# Nanobody design against molybdopterin-guanine dinucleotide biosynthesis adapter protein

The target was molybdopterin-guanine dinucleotide biosynthesis adapter protein: MAGKTMIPLLAFAAWSGTGKTTLLKKLIPALCARGIRPGLIKHTHHDMDVDKPGKDSYELRKAGAAQTIVASQQRWALMTETPDEEELDLQFLASRMDTSKLDLILVEGFKHEEIAKIVLFRDGAGHRPEELVIDRHVIAVASDVPLNLDVALLDINDVEGLADFVVEWMQKQNG

The starting nanobody, numbered sequentially like the target, was: EVQLVESGGGVVQPGGSLRLSCVASRITVSENGMAWYRQTPGNQRDWLATILSDGTINYADSVKGRFTVSRDNAKNTVYLQMNSLRPEDTALYYCRDIIYQYWGQGTLVTVSS

Modelled complex:
């Protein structure tokens, strides 16, 4: 998938305490209201288990199934065991998503990846504007205070404006 | 460099109508999407409506059914038609381009008897 993905990836980057998850919980419905079908890739640093002890799928997976599908009429999930895993590959994970059903993939937790990103900033959250790293992949900063930047400045408290920006950005990626 | 110029504000009685215009220079309204906001003293700007580059229009619940956005690509202008105006619609009204985030200067709407 190097260099030419059918589905745009957009990362959100923030220091702890900036409210990234709270913002995404508002932004996703705003994108859906605009007819966008968002996907989500989230990296977590903790050992992850999406199943519960005592369930058949959990017990059989722990017994050694290398991959497991659990399905109902409402949703299904594929779990792939990576016990000897090297670093996670964002492009591989993105390739597992059904691009015919998505318009955009939101990315959380892959802070060093070279994909388009929006950086979040809140004054008073323990960092100064000079600490912001604005590399070539930063398409905008969403902030609660004015900043003097060479990229678009969005209002972090204006979810509708953020959603509009993302939708317009996505459309320019398809051209 | 980019300029957005709002006009059409004024004083109107409750129940009245106004049409605001936003003329853009150095950007194309059909390629960048445009939004309308308003601001009352002591408050942040409130989003009202957006017309995206593909023509899709979205409204805030507070104005849905009373306000209509349109654009005229030949004049590089977006409009906000405001009907059934109420005293709480009194505010400074701004347009903004969605991609580059430039603001206009604002046009004042006063709704009072």
């Amino acid at each position: 998938m190097a260099g030419k993905t059918m589905i745009p990836l957009l990362a959100f980057a923030a220091w702890s305490g900036t409210g990234k998850t709270t913002l995404l919980k508002k932004l996703i419905p705003a994108l859906c209201a605009r007819g966008i079908r968002p996907g989500l890739i989230k990296h977590t640093h903790h050992d992850m288990d999406v199943d519960k002890p005592g369930k058949d799928s959990y017990e059989l997976r722990k017994a050694g199934a290398a991959q497991t599908i659990v399905a109902s009429q409402q949703r299904w999930a594929l779990m792939t065991e990576t016990p000897d895993e090297e670093e996670l590959d964002l492009q591989f994970l993105a390739s597992r998503m059904d691009t015919s059903k998505l318009d955009l993939i939101l990315v959380e937790g892959f802070k060093h990846e070279e994909i388009a990103k929006i950086v979040l900033f809140r004054d008073g959250a323990g960092h100064r504007p000079e600490e912001l790293v604005i590399d070539r992949h930063v398409i905008a900063v969403a902030s609660d205070v004015p900043l003097n930047l060479d990229v678009a400045l969005l209002d972090i408290n204006d979810v509708e404006g953020l959603a509009d920006f993302v939708v317009e950005w996505m459309q320019k990626q398809n051209g | 460099e980019v300029q957005l110029v709002e006009s059409g504000g004024g004083v109107v009685q409750p129940g009245g109508s106004l049409r605001l215009s936003c003329v853009a220079s150095r950007i194309t309204v059909s390629e960048n999407g445009m939004a309308w906001y308003r601001q009352t003293p002591g408050n942040q700007r409130d989003w009202l409506a957006t017309i995206l580059s593909d023509g899709t229009i979205n409204y805030a619940d507070s104005v849905k059914g009373r306000f209509t956005v349109s654009r005229d690509n030949a004049k590089n202008t977006v409009y906000l038609q405001m009907n059934s105006l109420r005293p709480e619609d009194t505010a400074l009204y701004y347009c903004r381009d969605i991609i580059y985030q430039y603001w206009g200067q604002g046009t004042l709407v006063t709704v009072s008897s």

All structures and outcomes here were computed from predicted complexes, and none was measured.

## 1. Position 52

The first trial changed L to H at position 52, in the binder's CDR2, where leucine rested against the target's E168. The variant's interface was predicted to bind far worse, and the starting design remained the current lead. No reliable binding geometry emerged. A rigid, polar ring may have fitted poorly where leucine met the target's helix.

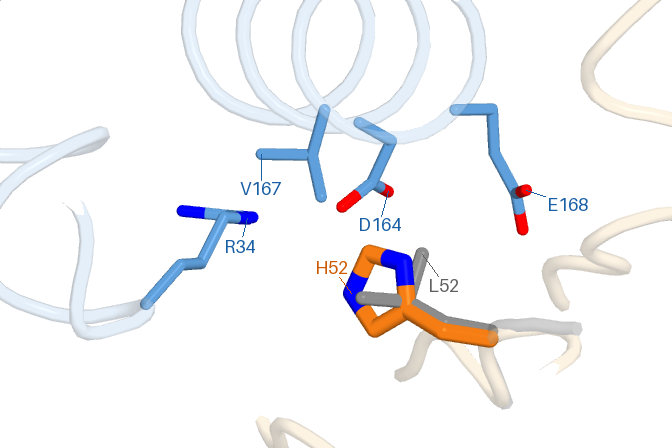
L to H at position 52, overlaid on the earlier pose near V167 and E168, with the old side chain gray, the new one orange and target residues blue. The close-ups each come from a single predicted structure, whose polar contacts are dashed; the text follows the consensus of the predictions, so the two can differ.

## 2. Position 32

N to R at position 32 replaced a CDR1 residue that only grazed the target's E168 and K172. With this change included, the binder was expected to underperform the current lead. Its placement was uncertain, though a long, positive side chain near K172 could have been unfavorable.

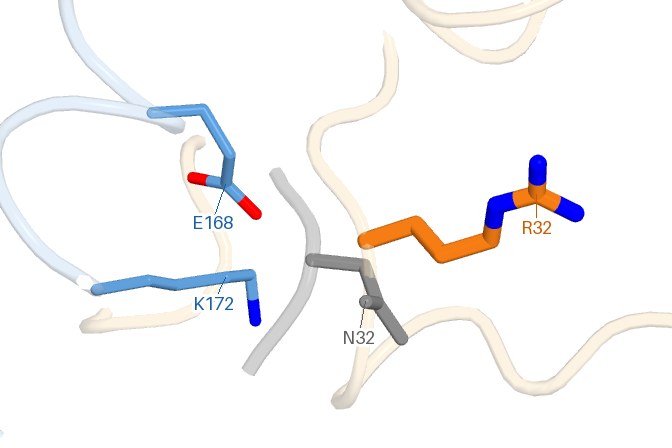
N to R at position 32, near the target's E168 and K172.

## 3. Positions 52 and 98

This trial combined L to Y at position 52 with I to L at position 98, in CDR3. Both old residues contacted the target's E168, and I98 also met D164. Predicted binding strength seemed far lower than for the current lead. The complex could not be modelled reliably. Tyrosine may have been too bulky, but the trial could not separate the changes.

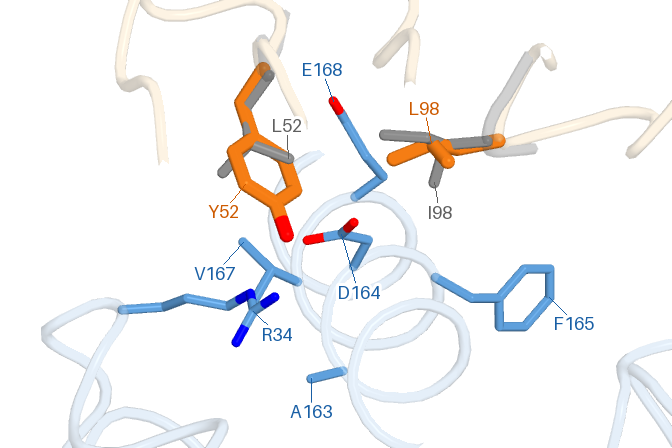
L to Y at position 52 and I to L at position 98, overlaid on the earlier pose near the target's D164, V167 and E168.

## 4. Positions 53 and 99

S to T at position 53 came with I to T at position 99. The binder's S53 hydrogen-bonded to the target's E168 and Q171, while I99 lay against E168 and K172. The modelled complex bound less tightly than the current lead, and its arrangement was unclear. Threonine might have crowded the serine's bonds or offered too little nonpolar surface at 99.

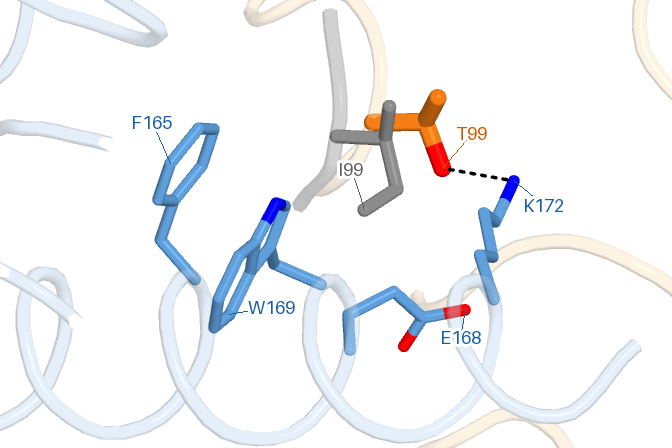
I to T at position 99, near the target's F165, E168 and K172.

## 5. Position 98

I to L at position 98 was tried alone, where isoleucine lay against the target's D164 and E168. The interface was predicted to bind far better, and this variant became the current lead.

Leucine kept both contacts. The binder's framework Y37 gained packing against the target's E160 and hydrogen bonds to its backbone and to D164. The binder's T50 lost its packing with D164, and L52 with E168. Moving the side chain's branch outward probably let the binder settle differently against the helix. The result also pointed to tyrosine as the liability in trial 3.

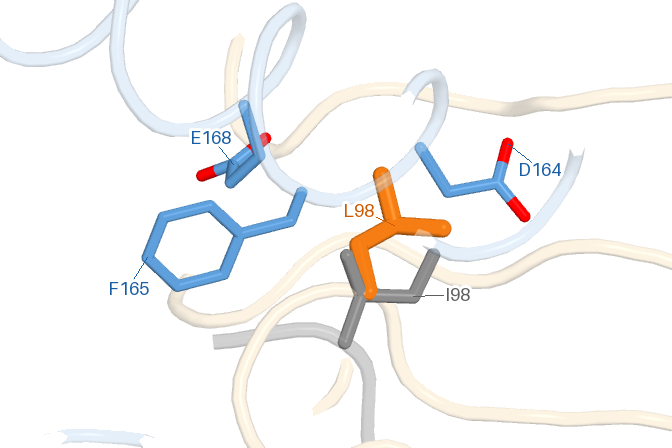
I to L at position 98, beside the target's D164, F165 and E168.

## 6. Positions 35 and 53

A to V at position 35 accompanied S to N at position 53. The binder's A35 just brushed the target's D164, while S53 bonded to E168 and Q171. Carrying both, the binder was expected to fall far behind the current lead. No dependable pose was found, and either larger side chain may have lacked room.

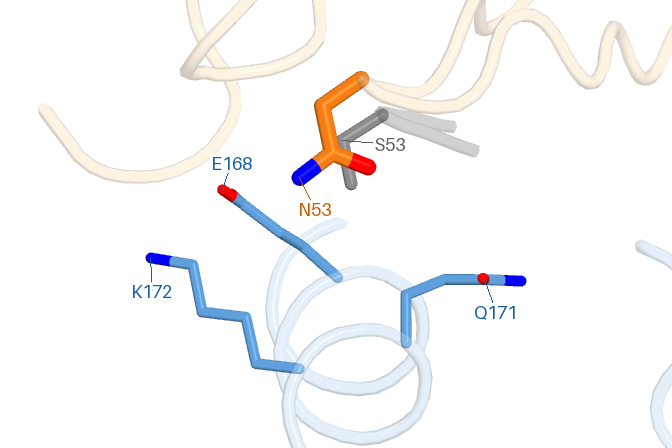
S to N at position 53, near the target's E168, Q171 and K172.

## 7. Positions 32 and 54

N to D at position 32 was paired with D to E at position 54. The binder's N32 skimmed the target's E168 and K172, and D54 leaned on Q171. Computed binding strength seemed far below the current lead's. The docking was uncertain, but a new negative charge near E168 could have been repelled, or glutamate could have overreached Q171.

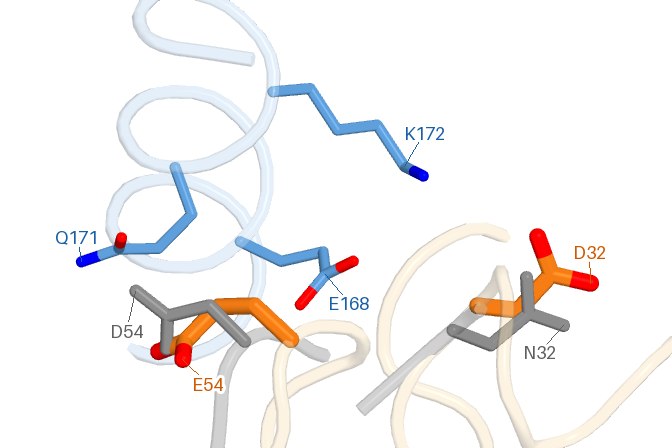
N to D at position 32 and D to E at position 54, near the target's E168, Q171 and K172.

## 8. Position 101

Q to I at position 101 replaced a CDR3 glutamine that contacted the target's L154 and G161 and hydrogen-bonded to the G161 backbone. The complex was predicted to bind far less tightly than the current lead, with no trustworthy pose. Isoleucine's side chain cannot form that hydrogen bond, a likely reason for the loss.

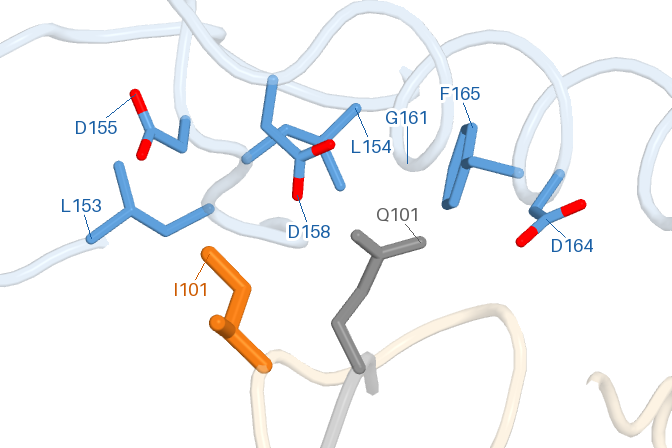
Q to I at position 101, overlaid on the earlier pose near the target's L154, D158 and G161.

## 9. Positions 50 and 98

T to E at position 50 came with L to R at position 98. The binder's T50 hydrogen-bonded to the target's D164, and L98 sat against D164 and E168. The modelled interface bound far worse, and its geometry was unresolved. Glutamate may have repelled D164, while arginine, despite its complementary charge, may have been too long for leucine's place.

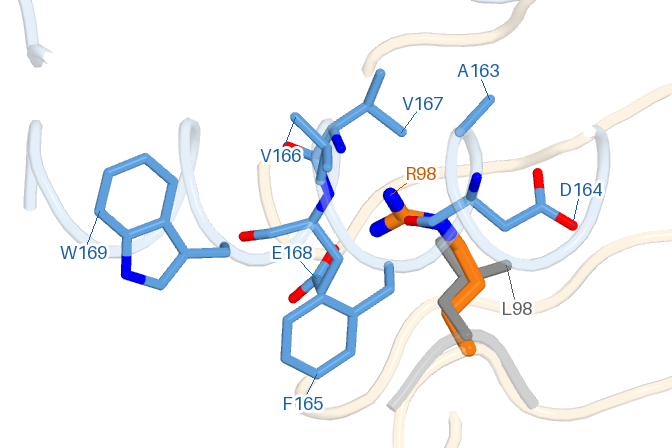
L to R at position 98, overlaid on the earlier pose near the target's D164, F165 and E168.

## 10. Positions 31 and 53

E to F at position 31, in CDR1, joined S to G at position 53. The binder's E31 made a backbone hydrogen bond with the target's K172, and S53 bonded to E168 and Q171. With these changes, the binder was expected to trail the current lead badly. No clear pose emerged. Glycine removed a bonding hydroxyl and phenylalanine removed a negative charge near K172, so either could have mattered.

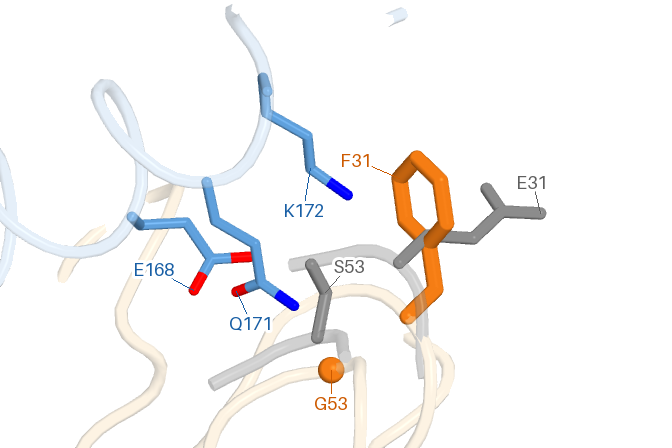
E to F at position 31 and S to G at position 53, near the target's E168, Q171 and K172.

## 11. Positions 31 and 35

This trial made E to R at position 31 and A to L at position 35. The old residues had a backbone bond with the target's K172 and marginal contact with D164, respectively. Predicted binding seemed far weaker than the current lead's, and the placement was unreliable. Charge reversal near K172 or crowding at 35 may have contributed.

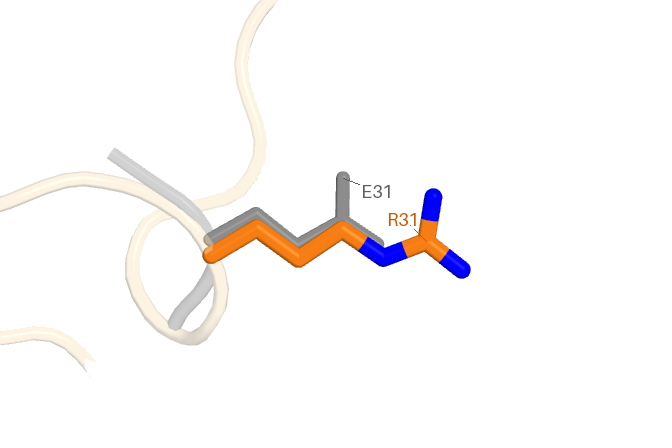
E to R at position 31, overlaid on the earlier pose, with no target residue close enough to draw.

## 12. Positions 54 and 59

D to N at position 54 came with Y to L at position 59, both in CDR2. The binder's D54 rested on the target's Q171, while Y59 hardly reached A33. The complex was predicted to bind more tightly, and the variant became the current lead.

N54 kept the Q171 contact and added a hydrogen bond to it, while L59 stayed peripheral. A neutral amide, able to donate and accept hydrogen bonds, plausibly suited this acidic helix better, although neither change was isolated.

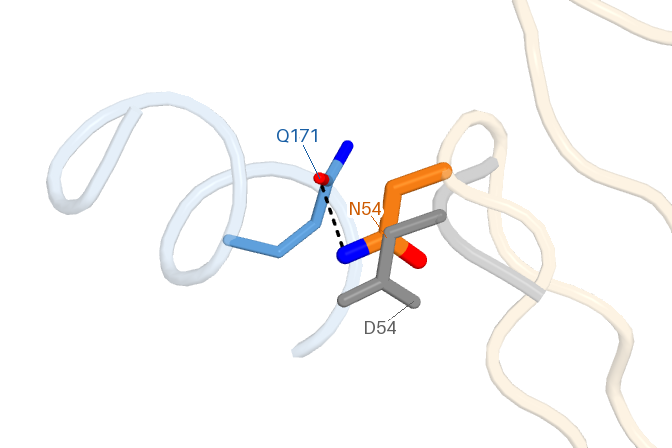
D to N at position 54, beside the target's Q171.

## 13. Positions 32 and 58

N to T at position 32 was combined with N to L at position 58, in CDR2. The binder's N32 grazed the target's E168, while N58 lay against R34 and hydrogen-bonded to its backbone. The interface was computed to bind better, and both changes entered the current lead.

T32 remained marginal, while L58 traded R34 for nonpolar contact with the target's V167. The binder's Y37 gained a hydrogen bond to R34 and packing against D164. Its W47 lost contact with A33 and E160, and T50 lost its D164 bond. Covering V167 may have helped, but the credit could not be divided.

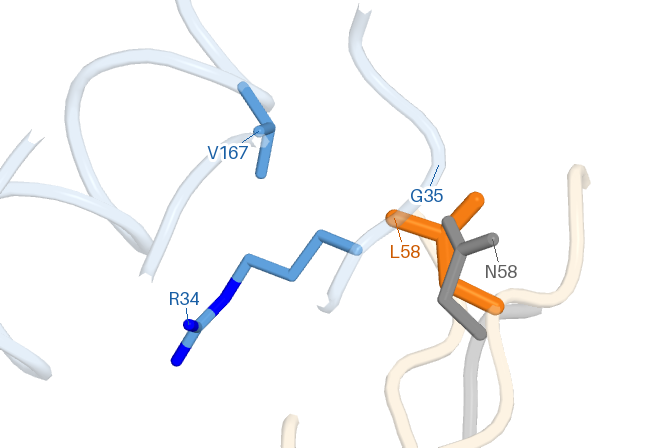
N to L at position 58, near the target's R34 and V167.

## 14. Position 59

L to Y at position 59 restored the original residue where leucine scarcely met the target's A33. With tyrosine back, the binder was expected to track the current lead closely, so L59 stayed.

Y59 was equally peripheral. The binder's W47, T50 and L52 regained contacts with the target's E160, D164 and E168, respectively, while Y37 lost its R34 bond and D164 packing. These shifts apparently balanced, suggesting that N54 had driven the gain in trial 12.

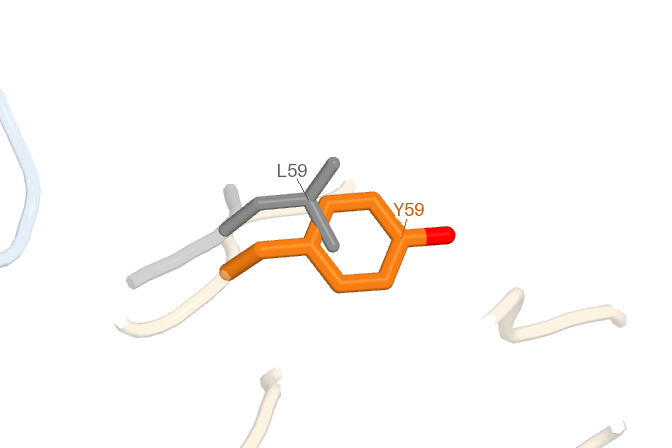
L to Y at position 59, with no target residue close enough to draw.

## 15. Positions 32 and 52

T to K at position 32 accompanied L to Y at position 52. The binder's T32 brushed the target's E168, and L52 now lay against V167 and Q171. Modelled binding strength seemed far lower than for the current lead. The pose was uncertain, but the loss echoed earlier trials with a charge at 32 or a ring at 52.

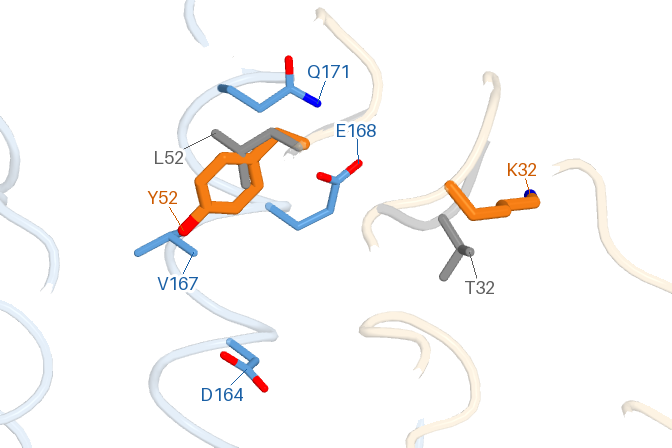
T to K at position 32 and L to Y at position 52, overlaid on the earlier pose near the target's V167, E168 and Q171.

## 16. Positions 96 and 98

R to I at position 96 came with L to R at position 98, both in CDR3. The binder's R96 formed a salt bridge with the target's D158, and L98 contacted D164 and E168. The predicted complex bound far less tightly than the current lead and had no dependable geometry. Losing the salt bridge, crowding the helix with arginine, or both could have been responsible.

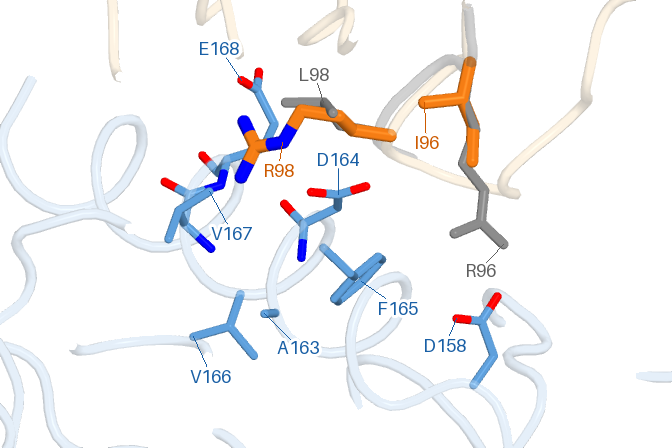
R to I at position 96 and L to R at position 98, overlaid on the earlier pose near the target's D158, D164 and E168.

## 17. Positions 54 and 96

N to I at position 54 was paired with R to N at position 96. The binder's N54 hydrogen-bonded to the target's Q171, and R96 paired with D158. The interface was predicted to bind far worse, so the current lead stood.

I54 still touched Q171 but without a hydrogen bond, and N96 made no consistent target contact. The binder's S53 also lost its Q171 bond, and Y37 its R34 bond and D164 packing. New contacts from Y37, W47 and T50 to the target's G161 backbone, E160 and D164 apparently could not offset these losses.

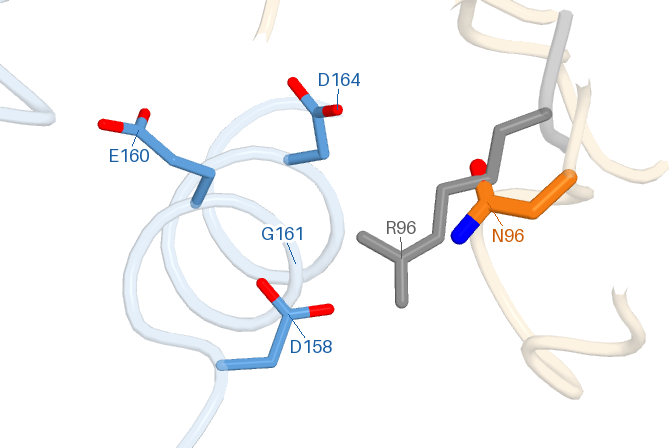
R to N at position 96, near the target's D158, E160 and G161.

## The final design

The best design came from trial 13 and was predicted, with a confidently modelled interface, to bind far better than the start. It carried T32, N54, L58, L59 and L98: EVQLVESGGGVVQPGGSLRLSCVASRITVSETGMAWYRQTPGNQRDWLATILSNGTILLADSVKGRFTVSRDNAKNTVYLQMNSLRPEDTALYYCRDLIYQYWGQGTLVTVSS

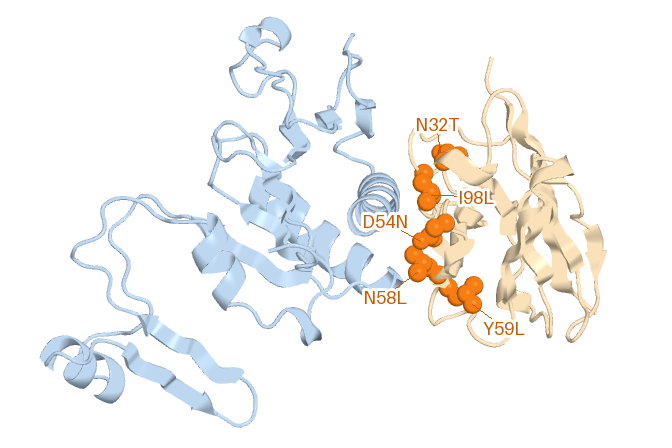
The final complex, with the target pale blue, the binder pale orange and the side chains that differ from the start as orange spheres.

## What this target wants

The predictions favored a binder fitted along the target's acidic helix from E160 to K172. Leucine at binder position 98, against D164 and E168, gave the clearest single gain. Nonpolar side chains at 52, 58 and 99 covered the target's V167, Q171 and E168.

Polar contacts framed this packing. The binder's R96 paired with the target's D158, Q101 bonded to the G161 backbone, and Y37 bonded to R34, E160 and D164. Farther along the helix, a small hydroxyl at 53 engaged E168 and Q171, a neutral amide at 54 engaged Q171, and E31 made a backbone bond with K172. Position 59 tolerated leucine or tyrosine.

The predictions disfavored rings at 52, charges at 32 and isoleucine at 101. On evidence from paired changes only, they also argued against arginine at 98, larger residues at 35, and replacing E31, T50, S53, R96 or I99. Despite the target's acidity, added positive charge never appeared in an improved design, and the gains came with modest, neutral side chains.